# Fitting a minibinder to the helices of an isomerase

The surface this binder covers on 5-carboxymethyl-2-hydroxymuconate isomerase, from Alphaproteobacteria, consists mainly of two helices and their adjoining loops. Small and nonpolar side chains lie in the middle, with charged ones around the edge. A 68-residue minibinder lays two helices of its own across it. All structures and outcomes here are computed, so any gain or loss in binding is a prediction rather than a measurement.

Target sequence: MPHCIIEYSKNLQKSIEPSALISVVHQAAIECGLFEPDDIRSRAVAFDDHQIRADKHSFIHVTLRIMIGRSTAQKQQLSREIMAALETLKLSSIIFSVEICDIDQTTYTKVTL

Starting binder: NDEGLSEEERARRRRLKHRLRRIVFRALMRAFRQWKEEGGEENEAADERYEKTAKALLALMEAIDKAF

Predicted starting complex, target first:
């Protein structure tokens, strides 16, 4: 089950709605066709304080945790699609990063109630 | 949203929601690619068109989420 976790600097809330950020990233993850759309879970957390390159003011870091078994090429495509979606927001003075992580299926548990 | 609906009706609504979100997202990506092809930030008219289009498409995505 994919978990899409968006970490961002709080100063971005002046430029974009967090719900719009989540919607764009969530839909980008769906577009790759690797997951059932209803299985993807997305969330965002704002960081009150941050330190990055002196000439940049903001960051967005997306971690997509997916069940093990996808190829390197599939993960690269997923990373590129999420990055491309972030670029559509036309934010400035910002660092984007995306990483794809495997979930250890032997210890993962889920219940839907 | 889906209060009082059968499971079959709820499944149909979910499929429609996914289809609509996909259409809107693909339109956003297409508009972004077109903006780049037209010169990006260097083309003021293209830039203004993209900003208006992107704002509308993101609002439409949110409206779809609320409706379904």
């Amino acid at each position: 089950m994919p978990h899409c976790i968006i970490e961002y600097s709080k100063n971005l809330q002046k430029s974009i709605e967090p719900s719009a950020l989540i919607s764009v990233v969530h839909q980008a993850a769906i577009e790759c066709g690797l997951f059932e759309p209803d299985d993807i879970r997305s969330r965002a957390v704002a960081f009150d304080d941050h330190q990055i390159r002196a000439d940049k003011h903001s960051f967005i870091h997306v971690t997509l945790r997916i069940m093990i078994g996808r190829s390197t090429a599939q993960k690269q495509q997923l990373s590129r699609e999420i990055m491309a979606a972030l670029e559509t927001l036309k934010l400035s003075s910002i660092i984007f990063s995306v990483e794809i992580c495997d979930i250890d299926q032997t210890t993962y548990t889920k219940v839907t109630l | 949203n889906d209060e009082g609906l059968s499971e079959e009706e709820r499944a149909r609504r979910r499929r429609l929601k996914h289809r609509l979100r996909r259409i809107v997202f693909r339109a956003l990506m297409r508009a972004f690619r077109q903006w780049k092809e037209e010169g990006g930030e260097e083309n003021e008219a293209a830039d203004e068109r993209y900003e208006k289009t992107a704002k509308a498409l993101l609002a439409l995505m949110e409206a779809i989420d609320k409706a379904f």

The binder's first helix runs past target Asp38, Gln27 and Glu31, then over Ala84 and Thr88. Its second helix meets target Lys90 and Ser19. Each candidate makes a few changes to the binder and is compared with the incumbent, the best design so far.

## Around target Glu31 and Lys90

The first candidate is Arg22Asn/Asp47Thr/Tyr50Phe. Arg22 forms a salt bridge with target Glu31, and Asp47 forms one with target Lys90. Tyr50 rests against that lysine and hydrogen-bonds to the backbone of target Thr88. Predicted affinity is lower. Asn22 still hydrogen-bonds to the glutamate, but Thr47 hardly reaches the lysine, and Phe50 has no hydroxyl to offer the backbone. Contacts with target Pro37 and Asp38 also disappear. Weaker polar anchoring probably outweighs the few contacts gained elsewhere.

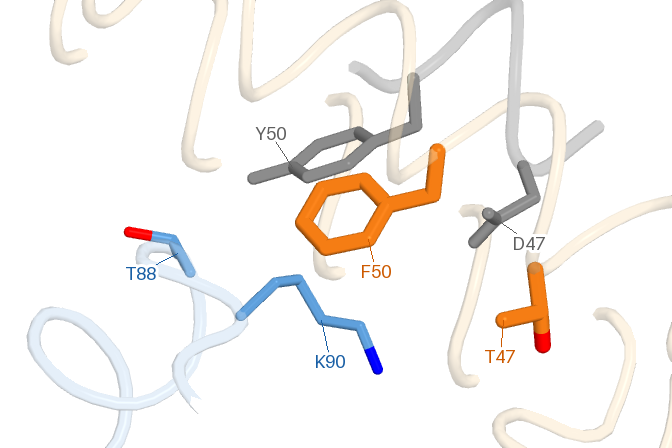
Tyr50Phe and Asp47Thr beside target Thr88 and Lys90, with old side chains in gray, new ones in orange and target residues in blue. Dashes in these pictures mark polar contacts in a single prediction; the text follows the consensus of the predictions, so the two can differ.

Arg22Gly/Arg26Thr/Phe32Pro replaces both arginines that pair with target Glu31, plus a ring lying on target Glu87 and Thr88. It ranks far worse, and no reliable binding arrangement emerges. Besides the lost charges, glycine and proline both tend to destabilize helices, so the first helix itself may suffer.

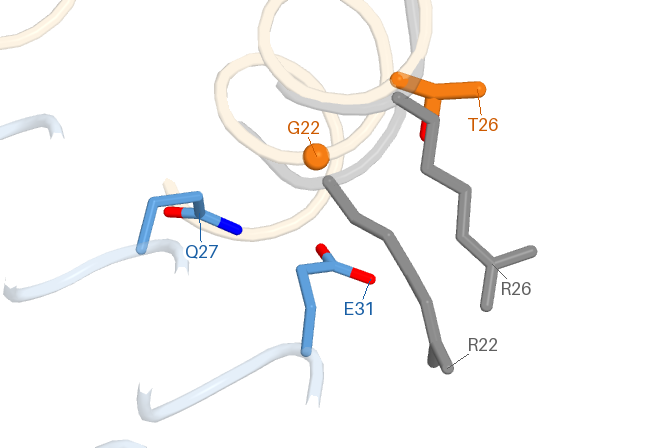
Arg22Gly and Arg26Thr, shown with target Gln27 and Glu31.

In Trp35Tyr/Ala54Val, the tryptophan leans on target Lys90, while the alanine has no consistent contact. The predicted effect is positive, and this becomes the incumbent. Tyr35 only grazes the lysine, but Val54 reaches target Leu89, as does binder Leu58. A slightly larger nonpolar side chain plausibly fills space beside that leucine, although the two changes are not tested separately.

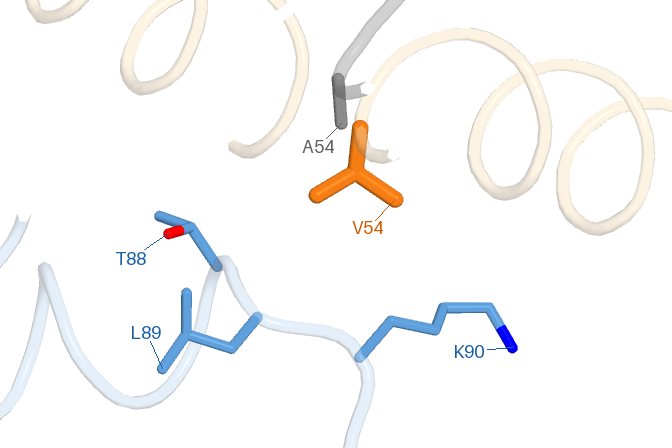
Ala54Val next to target Thr88, Leu89 and Lys90.

## The nonpolar middle and its borders

Phe25Asp/Leu28Arg/Leu58Ile alters the center of the interface. Phe25 spans target Gln27, Ala28, Glu31 and Ala85, Leu28 touches target Thr88, and Leu58 touches target Leu89. The candidate scores far below the incumbent, and its placement is uncertain. Burying charges against a largely nonpolar patch is the likely cost.

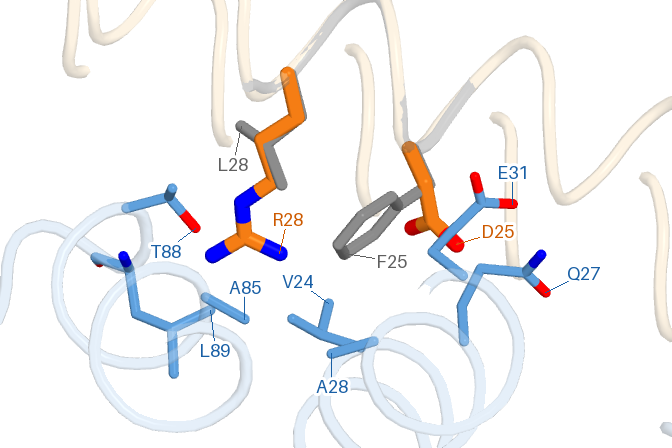
Phe25Asp and Leu28Arg overlaid on the earlier design's pose, near target Val24, Ala28, Ala85 and Thr88.

Next comes Arg26Pro/Phe32Met/Tyr50Phe, at residues that respectively pair with target Glu31, cover target Glu87 and Thr88, and hydrogen-bond to the Thr88 backbone. The combination is predicted to be strongly deleterious, with no trustworthy model of the complex. A proline in mid-helix is the obvious suspect, but the other changes may contribute.

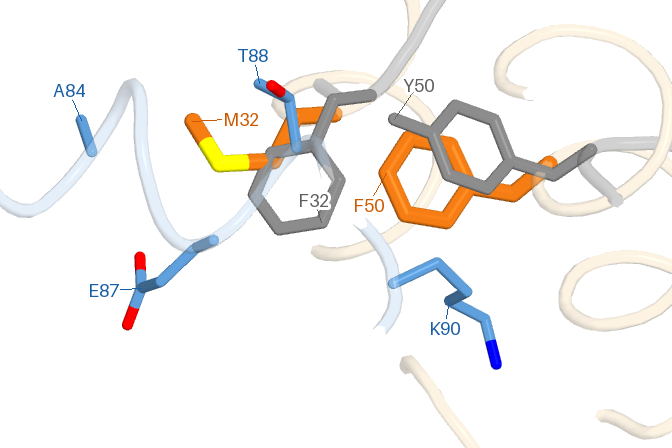
Phe32Met and Tyr50Phe with target Ala84, Glu87, Thr88 and Lys90.

Arg21Glu/Phe32Tyr/Glu62Gln visits the borders. Arg21 hydrogen-bonds to target Gln27 and the Ser23 backbone, and Phe32 covers target Glu87 and Thr88. Glu62 lies against target Glu17 and Ala20 while hydrogen-bonding to Ser19. The changes are predicted to be neutral, so the incumbent stays. Tyr32 and Gln62 reproduce the old contacts, and Glu21 still bonds to target Gln27. That preservation may explain why even a charge reversal is tolerated.

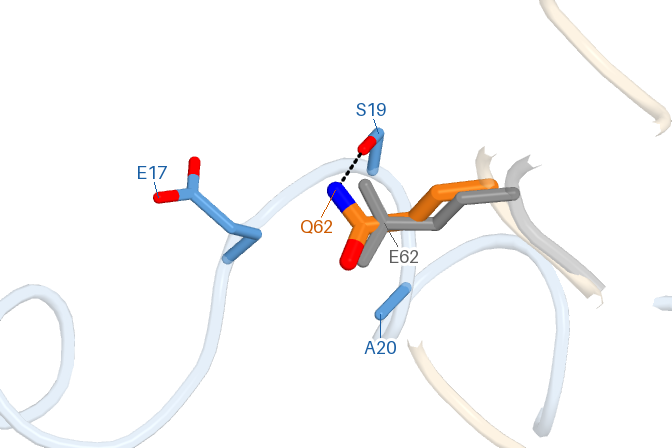
Glu62Gln alongside target Glu17, Ser19 and Ala20.

Met29His/Val54Tyr changes a methionine lying over target Ala84 and Thr88, and the valine beside target Leu89. Predicted affinity is much lower. His29 keeps the same partners, while Tyr54 touches target Thr88, Leu89 and Lys90 and hydrogen-bonds to the Leu89 backbone. The contacts alone do not explain the drop. The tyrosine may be too bulky, or the histidine too polar for its surroundings.

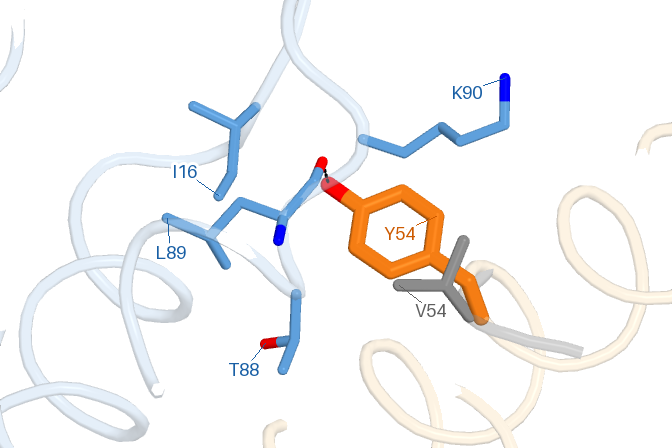
Val54Tyr among target Ile16, Thr88, Leu89 and Lys90.

With Arg22Phe/Phe25Tyr/Asp47Ile, the residues replaced are an arginine that now only brushes target Gln27 and Glu31, the central ring over target Ala28 and Ala85, and a salt-bridge partner of target Lys90. This ranks far worse and cannot be placed with confidence. The added hydroxyl at position 25 may fit poorly, and isoleucine cannot pair with the lysine's charge.

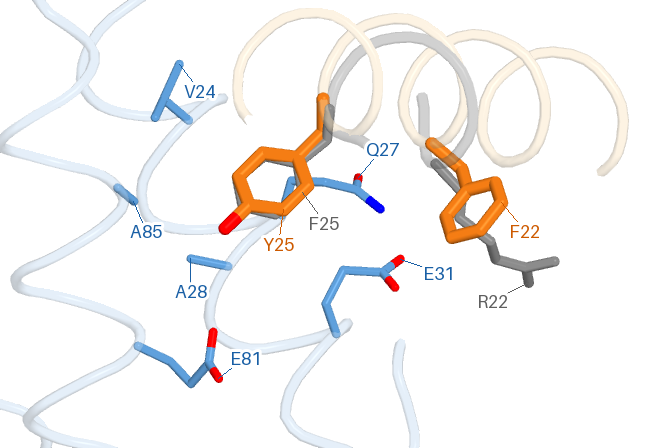
Phe25Tyr and Arg22Phe facing target Val24, Gln27, Ala28, Glu31 and Ala85.

Phe25Leu/Tyr35Ile exchanges that same central ring, and a tyrosine in marginal contact with target Lys90, for aliphatic side chains. The predicted effect is strongly negative, and the binding geometry is unresolved. Leucine may cover too little of the patch, while a beta-branched isoleucine could unsettle the helix.

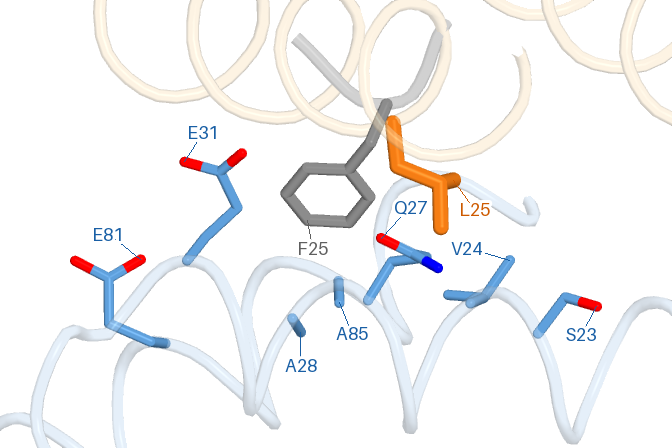
Phe25Leu near target Val24, Gln27, Ala28, Glu31 and Ala85.

## Target Glu87 and the stretch from Ile16 to Ala20

Phe32Lys/Leu58Lys/Glu62Gln replaces the ring on target Glu87 and Thr88, the leucine against target Leu89, and the glutamate bonded to target Ser19. It scores far below the incumbent, again without a dependable arrangement. Gln62 has already appeared in a neutral candidate, which points toward the lysines. The one at position 58 would bring a charge up against a hydrophobic partner.

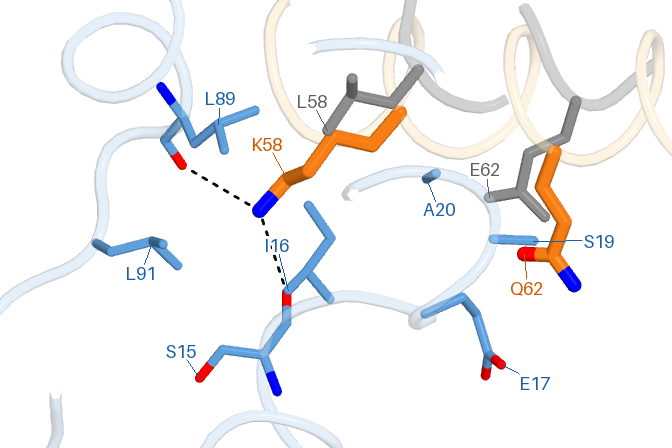
Leu58Lys and Glu62Gln with target Ile16, Glu17, Ser19, Ala20 and Leu89.

In Phe32Arg/Asp47Ser/Glu62Gly, the old residues touch target Glu87 and Thr88, target Lys90, and target Glu17, Ser19 and Ala20, respectively. The candidate ranks worse. Arg32 keeps its neighbors and adds a salt bridge to target Glu87, but Ser47 scarcely meets the lysine and Gly62 has no lasting contact. The new ion pair apparently does not make up for those losses.

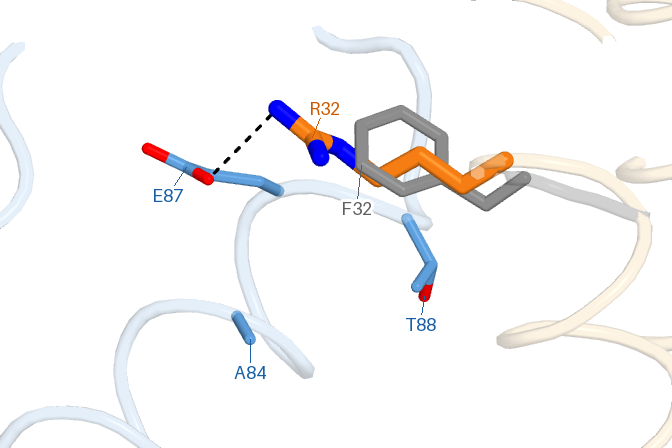
Phe32Arg beside target Ala84, Glu87 and Thr88.

## From target Thr88 across to Asp38

Arg22Gln/Tyr50Phe pairs the arginine loosely touching target Gln27 and Glu31 with the tyrosine bonded to the target Thr88 backbone. Predicted affinity falls. Gln22 gains a hydrogen bond to target Glu31, while Phe50 stays against target Thr88 and Lys90 without the backbone bond. Binder His18 and Arg21 lose hydrogen bonds too. Every candidate with Phe50 so far ranks worse, suggesting that the hydroxyl matters, though it is never removed alone.

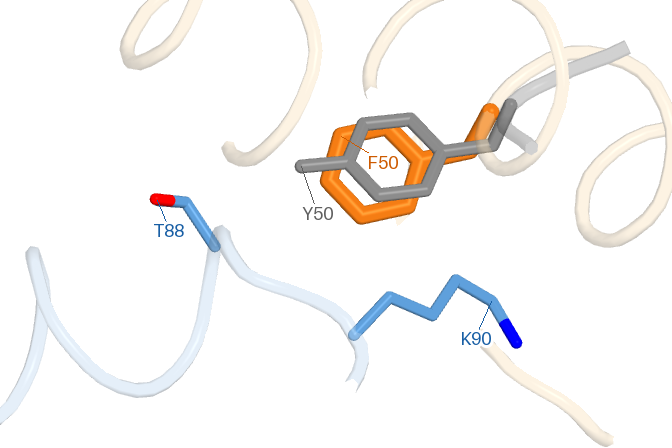
Tyr50Phe against target Thr88 and Lys90.

Arg14Phe/Met29Phe puts rings in place of an arginine just within reach of target Asp38 and the methionine over target Ala84 and Thr88. The pair is predicted to be deleterious. Phe14 lies against the aspartate, Phe29 adds target Ala85, and binder His18 loses its hydrogen bond to target Asp38. A nonpolar ring is probably a poor neighbor for that carboxylate, and position 29 may prefer a flexible side chain.

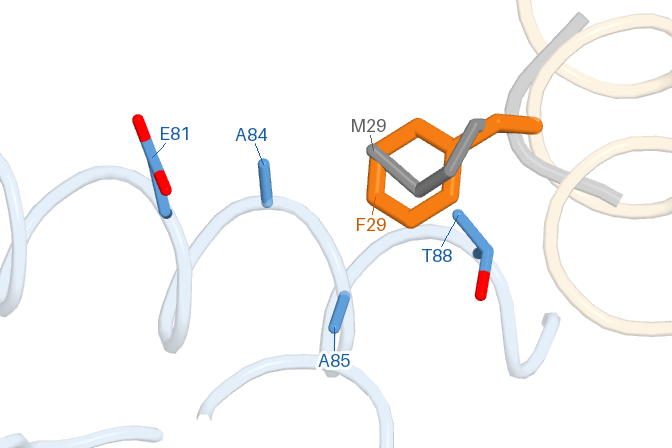
Met29Phe over target Glu81, Ala84, Ala85 and Thr88.

His18Arg/Phe32His/Glu62Val changes three widely spaced residues. His18 hydrogen-bonds to target Asp38, Phe32 covers target Glu87 and Thr88, and Glu62 contacts target Glu17, Ser19 and Ala20. This candidate scores above the incumbent and replaces it, carrying all three changes forward.

Arg18 forms a salt bridge with the aspartate. His32 preserves the ring's contacts and adds a hydrogen bond to the target Glu87 backbone. Val62 gives up the bond to target Ser19, but stays against Glu17 and Ala20 without setting one negative charge beside another. Elsewhere, binder Phe25 reaches target Val24 and binder Leu58 reaches target Ile16, while binder Arg21 loses its earlier hydrogen bonds. Better charge matching is a plausible explanation, but no single change can be credited.

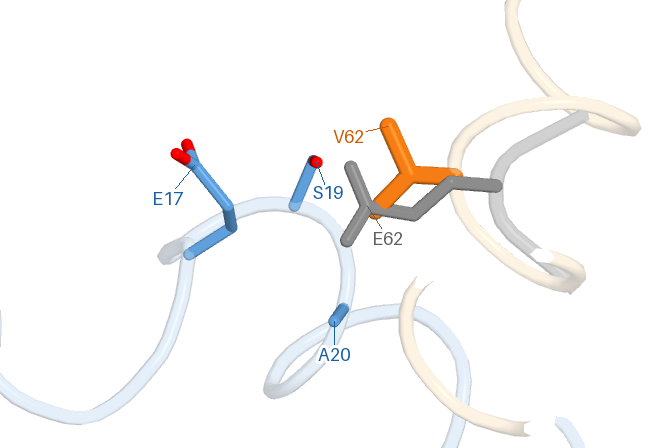
Glu62Val next to target Glu17, Ser19 and Ala20.

## The patch around target Val24, Ala28 and Leu89

Arg22Trp/Phe25Arg replaces an arginine resting on target Glu31 and the ring that now spans target Val24, Gln27, Ala28, Glu31 and Ala85. Predicted affinity drops sharply. Trp22 remains against the glutamate and Arg25 forms a salt bridge with it, but position 25 loses target Val24 and Ala85. Binder Leu28 and Met29 also lose their hold on the target helix bearing Thr88. The ion pair seems to come at the expense of central packing.

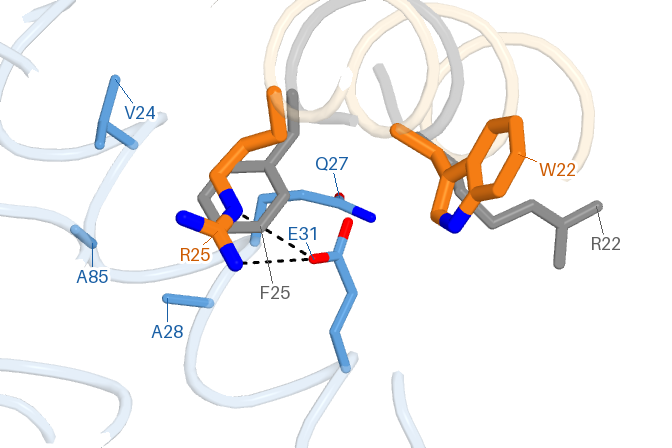
Phe25Arg and Arg22Trp with target Val24, Gln27, Ala28, Glu31 and Ala85.

Leu28Tyr/Met61Phe enlarges the residues touching target Thr88 and Ser23, respectively. The predicted effect is large and negative. Both rings reach target Val24, and Tyr28 hydrogen-bonds to target Thr88 and the Leu89 backbone. However, binder Phe25 loses target Val24, Val54 loses target Leu89, and Glu51 loses its salt bridge to target Lys90. The rings probably crowd out neighbors that already fit.

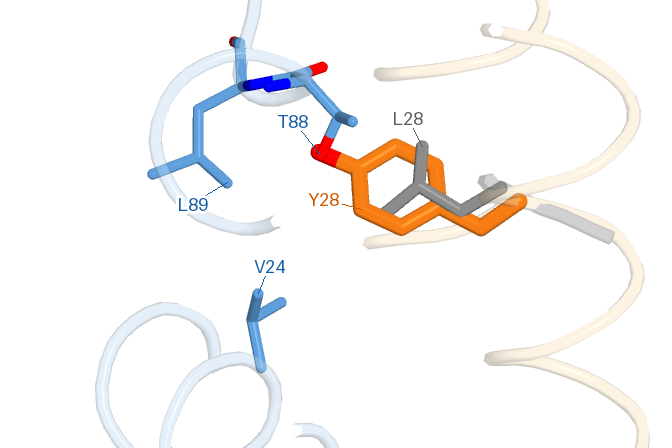
Leu28Tyr among target Val24, Thr88 and Leu89.

Phe25Leu/Val54Ser shrinks the central ring over target Val24, Ala28 and Ala85, and the valine against target Leu89 and Lys90. It ranks worse. Leu25 retains only target Gln27 and Ala28, Ser54 merely skims target Thr88 and Lys90, and binder Leu58 loses target Ile16. Reduced nonpolar coverage is the likely reason.

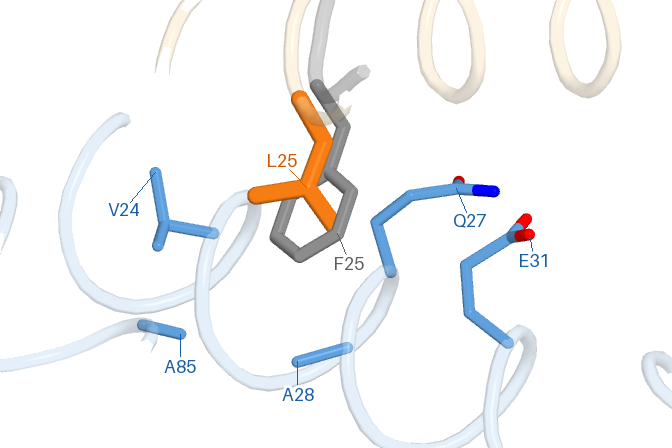
Phe25Leu facing target Val24, Gln27, Ala28, Glu31 and Ala85.

## What this surface asks of a binder

The best design overall combines His18Arg/Phe32His/Trp35Tyr/Ala54Val/Glu62Val. It ranks far better than the start, and its interface is predicted with confidence.

Final binder: NDEGLSEEERARRRRLKRRLRRIVFRALMRAHRQYKEEGGEENEAADERYEKTVKALLALMVAIDKAF

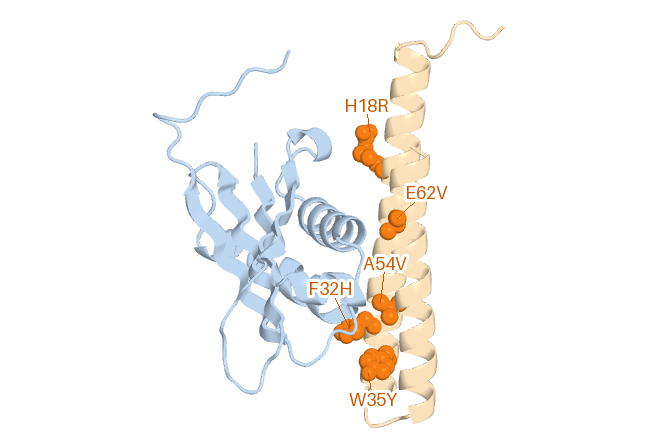
The whole final complex, with the target in pale blue, the binder in pale orange and side chains that differ from the start as orange spheres.

The predictions favor a closely fitted nonpolar center. Binder Phe25 covers target Val24, Ala28 and Ala85, and every candidate replacing it ranks worse, though always with other changes present. Around it, medium-sized hydrophobic side chains are preferred: binder Leu28 and Met29 against target Thr88, and binder Val54 and Leu58 against target Leu89.

At the edges, the favored design matches charges. Binder Arg18 pairs with target Asp38, binder Arg26 with target Glu31, and binder Asp47 and Glu51 with target Lys90. Binder Tyr50 and His32 combine ring contact with hydrogen bonds to the target backbone at Thr88 and Glu87. Position 32 also appears to accept phenylalanine or tyrosine, and position 62 can be a small nonpolar residue beside target Glu17 and Ala20.

The predictions argue against charges in the center, larger rings at binder positions 28, 29 and 54, proline or glycine in the contacting helices, and giving up the acid at 47 or the hydroxyl at 50. Extra contacts alone are not enough, especially when they displace packing that already suits the surface.